# Mutating a minibinder against a Halothiobacillus RES domain protein

The target was a RES domain-containing protein from Halothiobacillus.

Target sequence: MKVYRIIKTKYVNDAWLGKGAAIAGGRWNSKDVAMVYASDSLALAQLEVLVHLQDSPHLTDFSYFVVDIPESDLRRLEPQDLPNDWDSEPSGMETRHIGDEWVQSESSIGLIVPSATSPESYNVLLNPGMDRFKELVLDTQPTSFAFDKRLNR

Starting binder: REESEEEEEEIAEEYLERVEKEEKEFREFRKKYKSDSDEFRKAYRKFRKAYREFYEFVAINFGFPI

Modelled complex:
Amino acid sequence: MKVYRIIKTKYVNDAWLGKGAAIAGGRWNSKDVAMVYASDSLALAQLEVLVHLQDSPHLTDFSYFVVDIPESDLRRLEPQDLPNDWDSEPSGMETRHIGDEWVQSESSIGLIVPSATSPESYNVLLNPGMDRFKELVLDTQPTSFAFDKRLNR
Amino acid sequence: REESEEEEEEIAEEYLERVEKEEKEFREFRKKYKSDSDEFRKAYRKFRKAYREFYEFVAINFGFPI
């Protein structure tokens, strides 16, 4: 499965550490839990950035990675295991606990979760603490890109 | 270097504290008001503004949190 991750160009050497998620917390991780977020398409990856940075002067200087993760390294969060408020804004604690427990379990390299931003689209959570993950991303190369100018008035 | 990074982490914690305060106030307003009320919309905008500022700071200094 191909997964896409956008990052500021100056941070391409730290793209896979999950440090931003650890500092901020996210929908699927608590503060201090390192996690890498990726998307099932570059279009979704762009949308996930835009919901926070639309009209920002910092919507510049991006790169993206594409990583092919074997299906045997992925698990899918089943619909019956989604909390009722999984897509709420602000995000709830139940989705954070799911992500935290998944990271701690080391049960898979990736966890496929639904996108709260775009229906029928999926983000992929990646566990940066696993040696297998570090091997999968070791030789990845970034590609420079810019958001369409119409998205940054 | 590491001292500069610790300073930026302290600033990120200050932003996060503000986000948590605004989120708590928004959740209390959500219990009290309908989602289409002016009070709800005001509280939501305050929370979203605090979160955007935090996200931008983290993204600039530590890479994207999401």

All structures and outcomes were computed, with none measured by experiment.

## Variant 1

Relative to the starting binder, alanine in place of Glu5 and Gly63, isoleucine in place of Phe54 and tyrosine in place of Asn61 made a poorer predicted binder. Neither sequence could be placed reliably on the target, so contacts offered no explanation. The start remained the template, the best design so far.

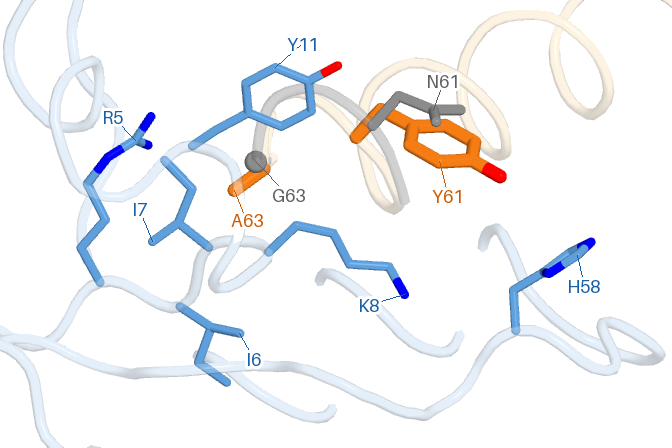
Ala63 and Tyr61 near target Arg5, Lys8 and Tyr11, with the old binder overlaid on the new pose (old side chains gray, new orange, target blue). Only one of the repeated predictions is pictured each time, with dashes for its possible hydrogen bonds; the text goes by what most predictions agree on, which may be fewer bonds.

## Variant 2

With tryptophan in place of Tyr44, phenylalanine in place of Tyr55 and proline in place of Ile66, predicted binding was enhanced. A credible pose emerged: in the binder's second helix, Trp44 lay against target Glu89 and Phe55 against target His52 and Leu53, while terminal Pro66 met target Ala21 and Tyr37. These nonpolar rings may together have helped seat the binder. All three were kept.

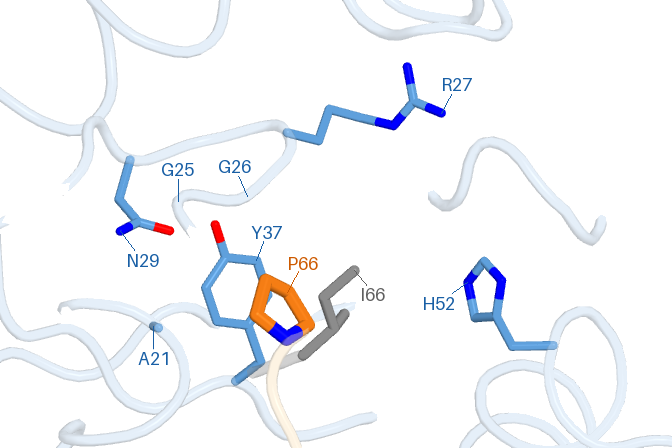
Proline in place of Ile66, near target Ala21 and Tyr37.

## Variant 3

Valine in place of Leu16, aspartate in place of Lys34 and lysine in place of Glu56 yielded a binder expected to grip less firmly than the template. The pose became uncertain. Leu16 had touched target Lys31, Glu56 had hydrogen-bonded to target Ser56, and loop residue Lys34 had lacked a steady partner. No single cause could be identified, and the template stood.

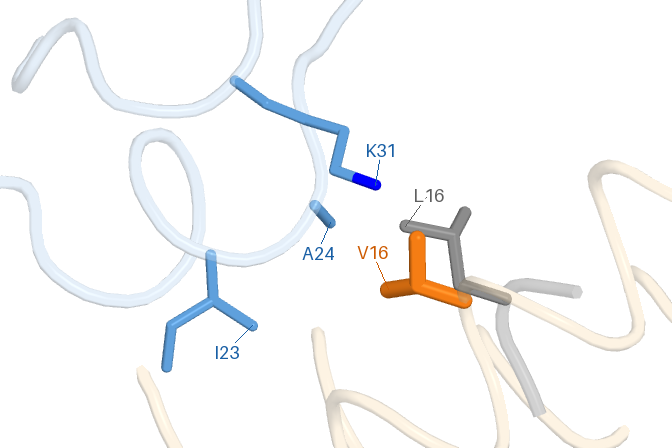
Valine in place of Leu16, near target Ala24 and Lys31.

## Variant 4

Valine in place of Leu16, tryptophan in place of Phe47 and histidine in place of Asn61 were together predicted to be beneficial, and were adopted. Val16, in the first helix, retained target Lys31 and added Ala24, so valine there was tolerable after all. The broader ring of Trp47 reached target Glu89 as well as Pro90. His61 rested against target Tyr11, where Asn61 had made a backbone hydrogen bond.

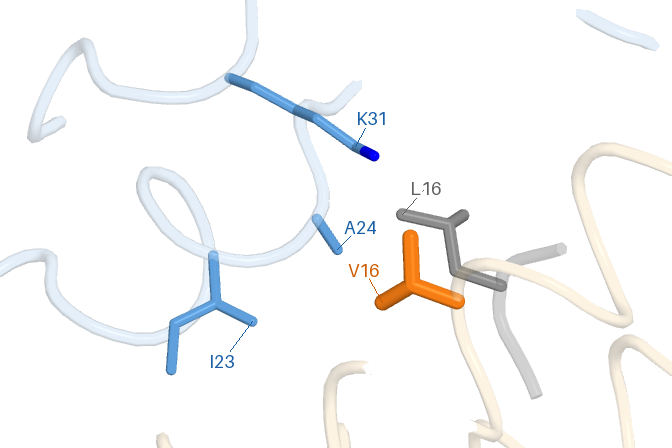
Valine in place of Leu16, beside target Ile23, Ala24 and Lys31.

## Variant 5

Lysine in place of Glu20, tryptophan in place of Phe55, leucine in place of Ile60 and glutamate in place of Phe62 brought a predicted loss in affinity. No dependable pose remained, and the variant was dropped. Glu20 had formed a salt bridge with target Lys31, which a lysine would probably repel. Glu62 also put a charge where a ring had covered target Lys19 and Ile23.

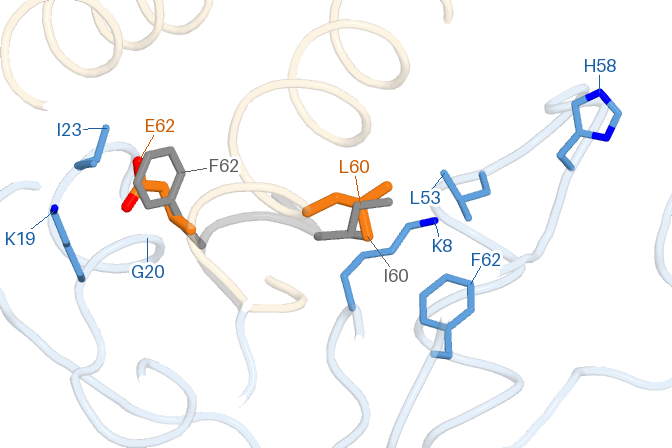
Glu62 and Leu60 near target Lys19, Ile23 and Leu53.

## Variant 6

The binder bearing leucine in place of Glu3 and Pro65, and proline in place of Phe64, was predicted to outperform the template, and replaced it. Leu3 found no steady partner. In the tail, Pro64 met target Glu48 and Val49, where Phe64 had held nothing, and Leu65 turned a glancing contact into packing against target Gly20, Ala21 and Tyr37. Binder Phe62 gained a backbone hydrogen bond to target Arg5, suggesting a better-seated tail.

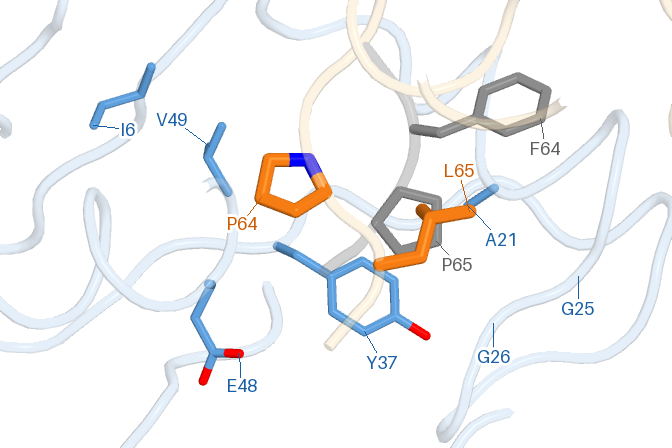
Pro64 and Leu65 near target Ala21, Tyr37 and Val49, with the old binder overlaid on the new pose.

## Variant 7

Relative to the template, leucine in place of Phe26 and Ile60, isoleucine in place of Arg27 and tyrosine in place of Phe62 made a better predicted binder. Arg27 had sat near target Arg96, so its removal may have eased repulsion, despite costing a hydrogen bond. Leu60 traded target Leu53 for His58, while Leu26 and Tyr62 preserved their predecessors' contacts. All four went forward.

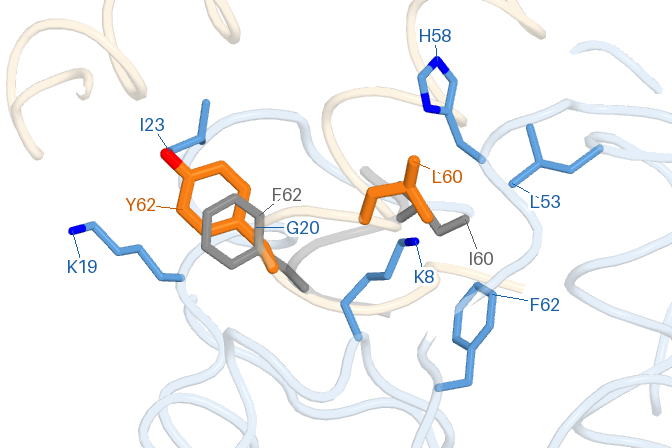
Tyr62 and Leu60 near target Lys8, Ile23 and His58.

## Variant 8

With tryptophan in place of Arg48 and phenylalanine in place of Leu60, predicted binding was sharply reduced. Binder Arg48 had hydrogen-bonded to target His52 and the backbone of target Val51, whereas Trp48 merely leaned on target Glu89. Phe60 added target Leu53, but two hydrogen bonds disappeared elsewhere. Extra bulk apparently did not repay the lost polar contacts, and both mutations were discarded.

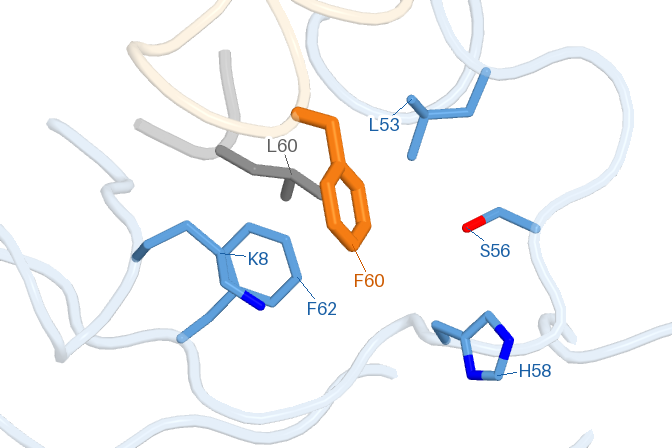
Phenylalanine in place of Leu60, among target Lys8, Leu53, His58 and Phe62.

## Variant 9

Valine in place of Leu60, phenylalanine in place of Tyr62 and lysine in place of Gly63 yielded a binder expected to grip far less firmly. The shorter Val60 lost target Lys8 and Phe62, though its backbone bonded to target Tyr11. Lys63 reached target Ile7, but binder residue 62 lost its bond to target Arg5 and the tail shed several contacts. Replacing the flexible glycine may have disturbed the tail's path. The template stood.

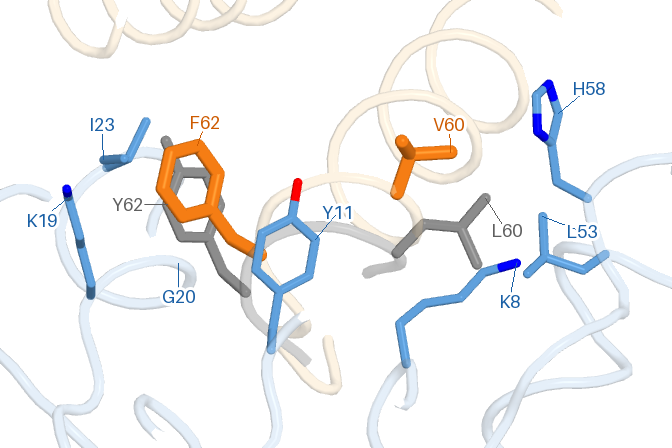
Binder Phe62 and Val60 near target Tyr11, Ile23 and His58.

## Variant 10

Phenylalanine in place of Ala12, lysine in place of Arg52 and histidine in place of Leu60 were predicted to be strongly detrimental, and were rejected. The binder could no longer be placed with confidence. Ala12 had only grazed target Ile23, and Arg52 had bonded to the backbone of target Gln54. Polar histidine may have fitted poorly where leucine lay among target Lys8, His58 and Phe62, but it was not tested alone.

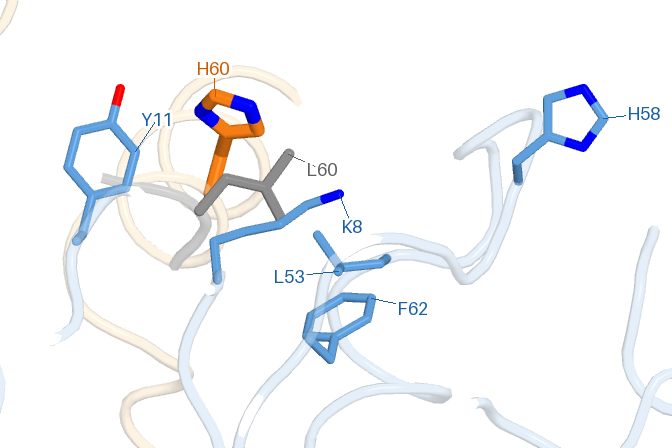
Histidine in place of Leu60, near target Lys8, His58 and Phe62.

## Variant 11

Leucine in place of Phe54 and lysine in place of Glu56 brought a predicted gain in affinity, and both were kept. Leu54 still covered target Ala24. Lys56 hydrogen-bonded to target His58, whereas the glutamate had bonded to target Ser56. Binder Ala12 and Val16 now packed against target Ile23, as other first-helix contacts with target Pro90 lapsed. The smaller leucine perhaps let that helix settle differently.

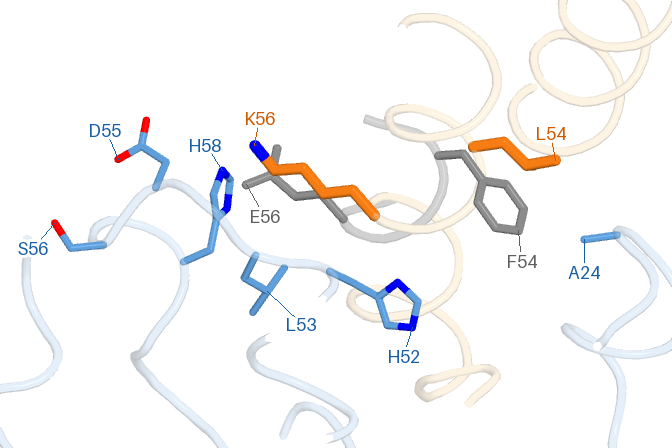
Lys56 and Leu54 near target Ala24, Ser56 and His58.

## Variant 12

The binder bearing valine in place of Pro64, proline in place of Leu65 and aspartate in place of Pro66 was predicted to fall far short of the template, which was retained. Asp66 formed a salt bridge with target Arg27, but the pose shifted. Residue 65 lost its backbone bond to target His52, and binder Glu20 and Tyr51 lost their links to target Lys31 and Glu89. One new charge pair seemingly could not offset the wider disruption.

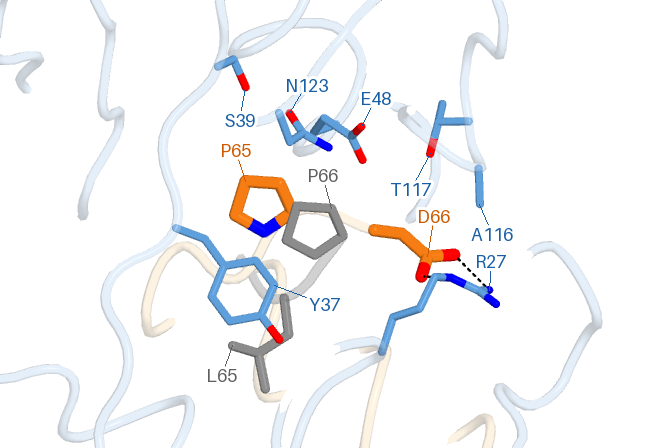
Asp66 and Pro65 near target Arg27, Tyr37 and Glu48.

## Variant 13

Relative to the template, histidine in place of Arg1, isoleucine in place of Glu8 and glutamate in place of Ser37 made an about equivalent predicted binder. Loop positions 1 and 37 had no steady partners before or after. Ile8 touched target Tyr11 without the glutamate's hydrogen bond, suggesting that this bond was dispensable. The template was unchanged.

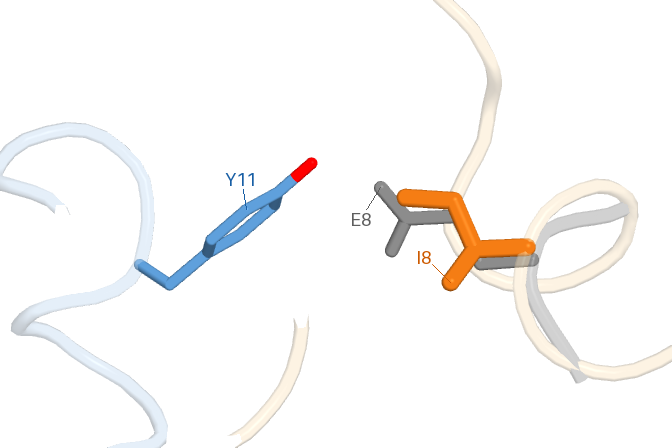
Isoleucine in place of Glu8, beside target Tyr11.

## Variant 14

With tyrosine in place of Leu26, phenylalanine in place of His61 and Tyr62, and valine in place of Pro66, predicted binding was greatly reduced. Tyr26 reached target Pro90, but Phe61 could not reproduce histidine's hydrogen bond to target Tyr11. Residue 62 again lost its bond to target Arg5, and Val66 let go of target Tyr37 and Asn123. These losses probably added up, and nothing was kept.

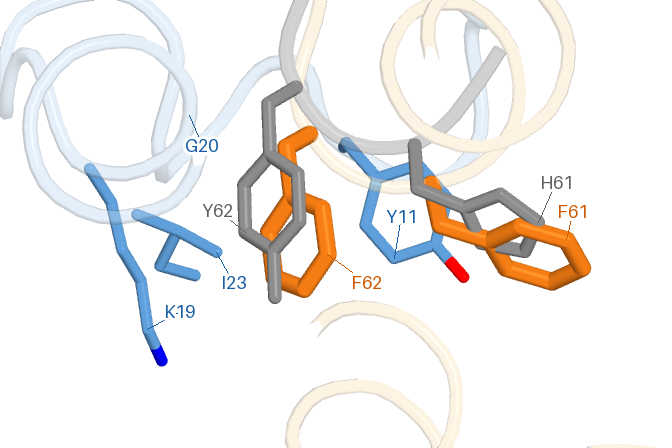
Binder Phe62 and Phe61 near target Tyr11, Lys19 and Ile23.

## Variant 15

Aspartate in place of Glu28, tyrosine in place of His61 and histidine in place of Pro66 yielded a binder expected to grip much less firmly, and it was set aside. Position 28 stayed off the interface. His66 kept proline's partners and added target Arg27 and Ala38, while Tyr61 touched target Tyr11 without a hydrogen bond. That missing bond or the loss of proline's rigidity might have outweighed the added contacts.

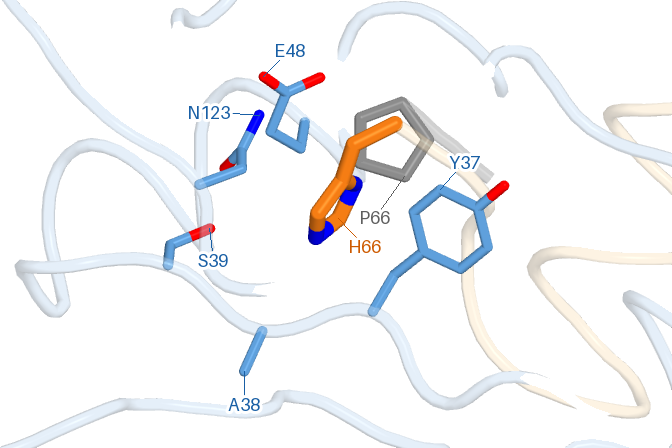
Histidine in place of Pro66, near target Tyr37, Glu48 and Asn123.

## Variant 16

Proline in place of Glu5, arginine in place of Glu13 and isoleucine in place of Val58 were predicted to be beneficial, and were carried forward. Pro5 removed a negative charge near target Asp14. Arg13 lay against target Ile23, which the glutamate had only brushed, and the larger Ile58 covered target Ala24 as well as Gly20. Less repulsion and fuller packing plausibly both contributed.

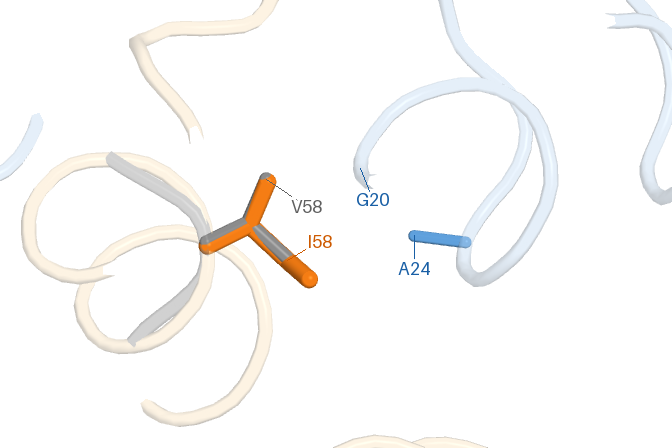
Isoleucine in place of Val58, against target Gly20 and Ala24.

## Variant 17

Histidine in place of Tyr51, threonine in place of Arg52 and tyrosine in place of Phe55 brought no clear change in predicted affinity. His51 and Thr52 gave up hydrogen bonds to target Glu89 and Gln54, while Tyr55 gained bonds to the backbone of target Ala24 and Gly25. Gains and losses may have cancelled, and the template stayed.

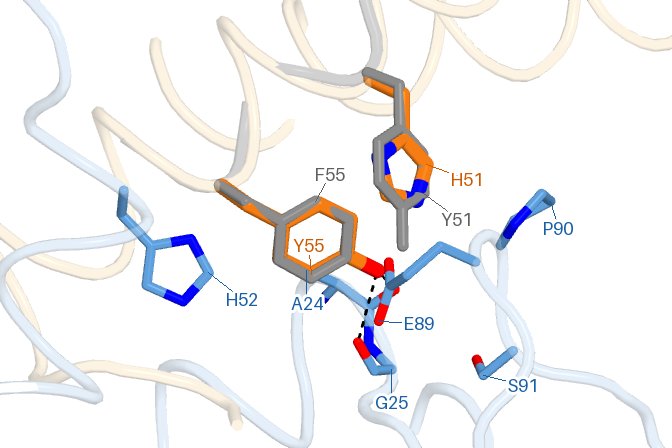
Tyr55 and His51 near target Ala24, Gly25, Glu89 and Pro90.

## Variant 18

The binder bearing glutamine in place of Glu8 and Tyr62, isoleucine in place of Leu54 and threonine in place of Ala59 was predicted to underperform the template badly, and was rejected. Gln8 and Ile54 kept their packing, and Thr59 added target Val49 and Leu53. Gln62 retained the bond to target Arg5 but left target Lys19 and Ile23. Three other binder residues lost target Ile23 or Ala24, so uncovering this patch was a likely cost.

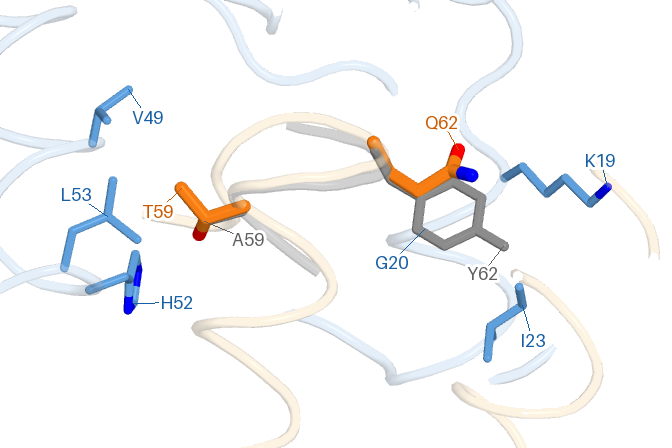
Gln62 and Thr59 near target Gly20, Ile23 and His52.

## What the predictions favored

Variant 16 was the best overall, with a confidently modelled interface and far stronger predicted binding than the start.

Final binder: RELSPEEEEEIAREYVERVEKEEKELIEFRKKYKSDSDEFRKAWRKWRKAYRELFKFIALHYGPLP

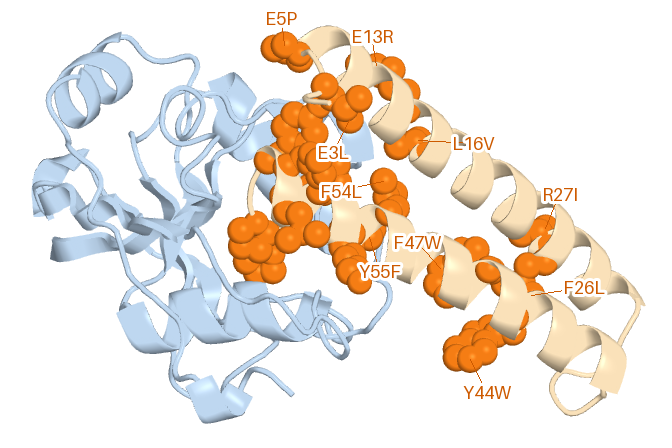
The final complex, with the target pale blue, the binder pale orange and side chains that differ from the start as orange spheres.

The predictions favored nonpolar cover for the target helix bearing Gly20, Ile23 and Ala24. Binder Ala12, Val16, Leu54, Phe55 and Ile58 supplied it, along with the long chain of Arg13 and the ring of Tyr62. Acidic binder residues 9 and 20 paired with target Lys19 and Lys31, and aromatic Trp47 and Tyr51 covered target Pro90.

Toward the binder's end, the favored pattern was a medium aliphatic residue at 60, histidine at 61 to bond with target Tyr11, an aromatic ring at 62 and glycine at 63. The tail of Pro64, Leu65 and Pro66 then fitted against target Ala21, Tyr37, Glu48, Val49 and Asn123.

The predictions argued against like charges near target Asp14, Lys31 or Arg96, replacing binder Leu60, His61 or the tail, losing the ring at 62, and trading binder Arg48's hydrogen bonds for bulk. Because mutations always came in groups, each preference remained an inference.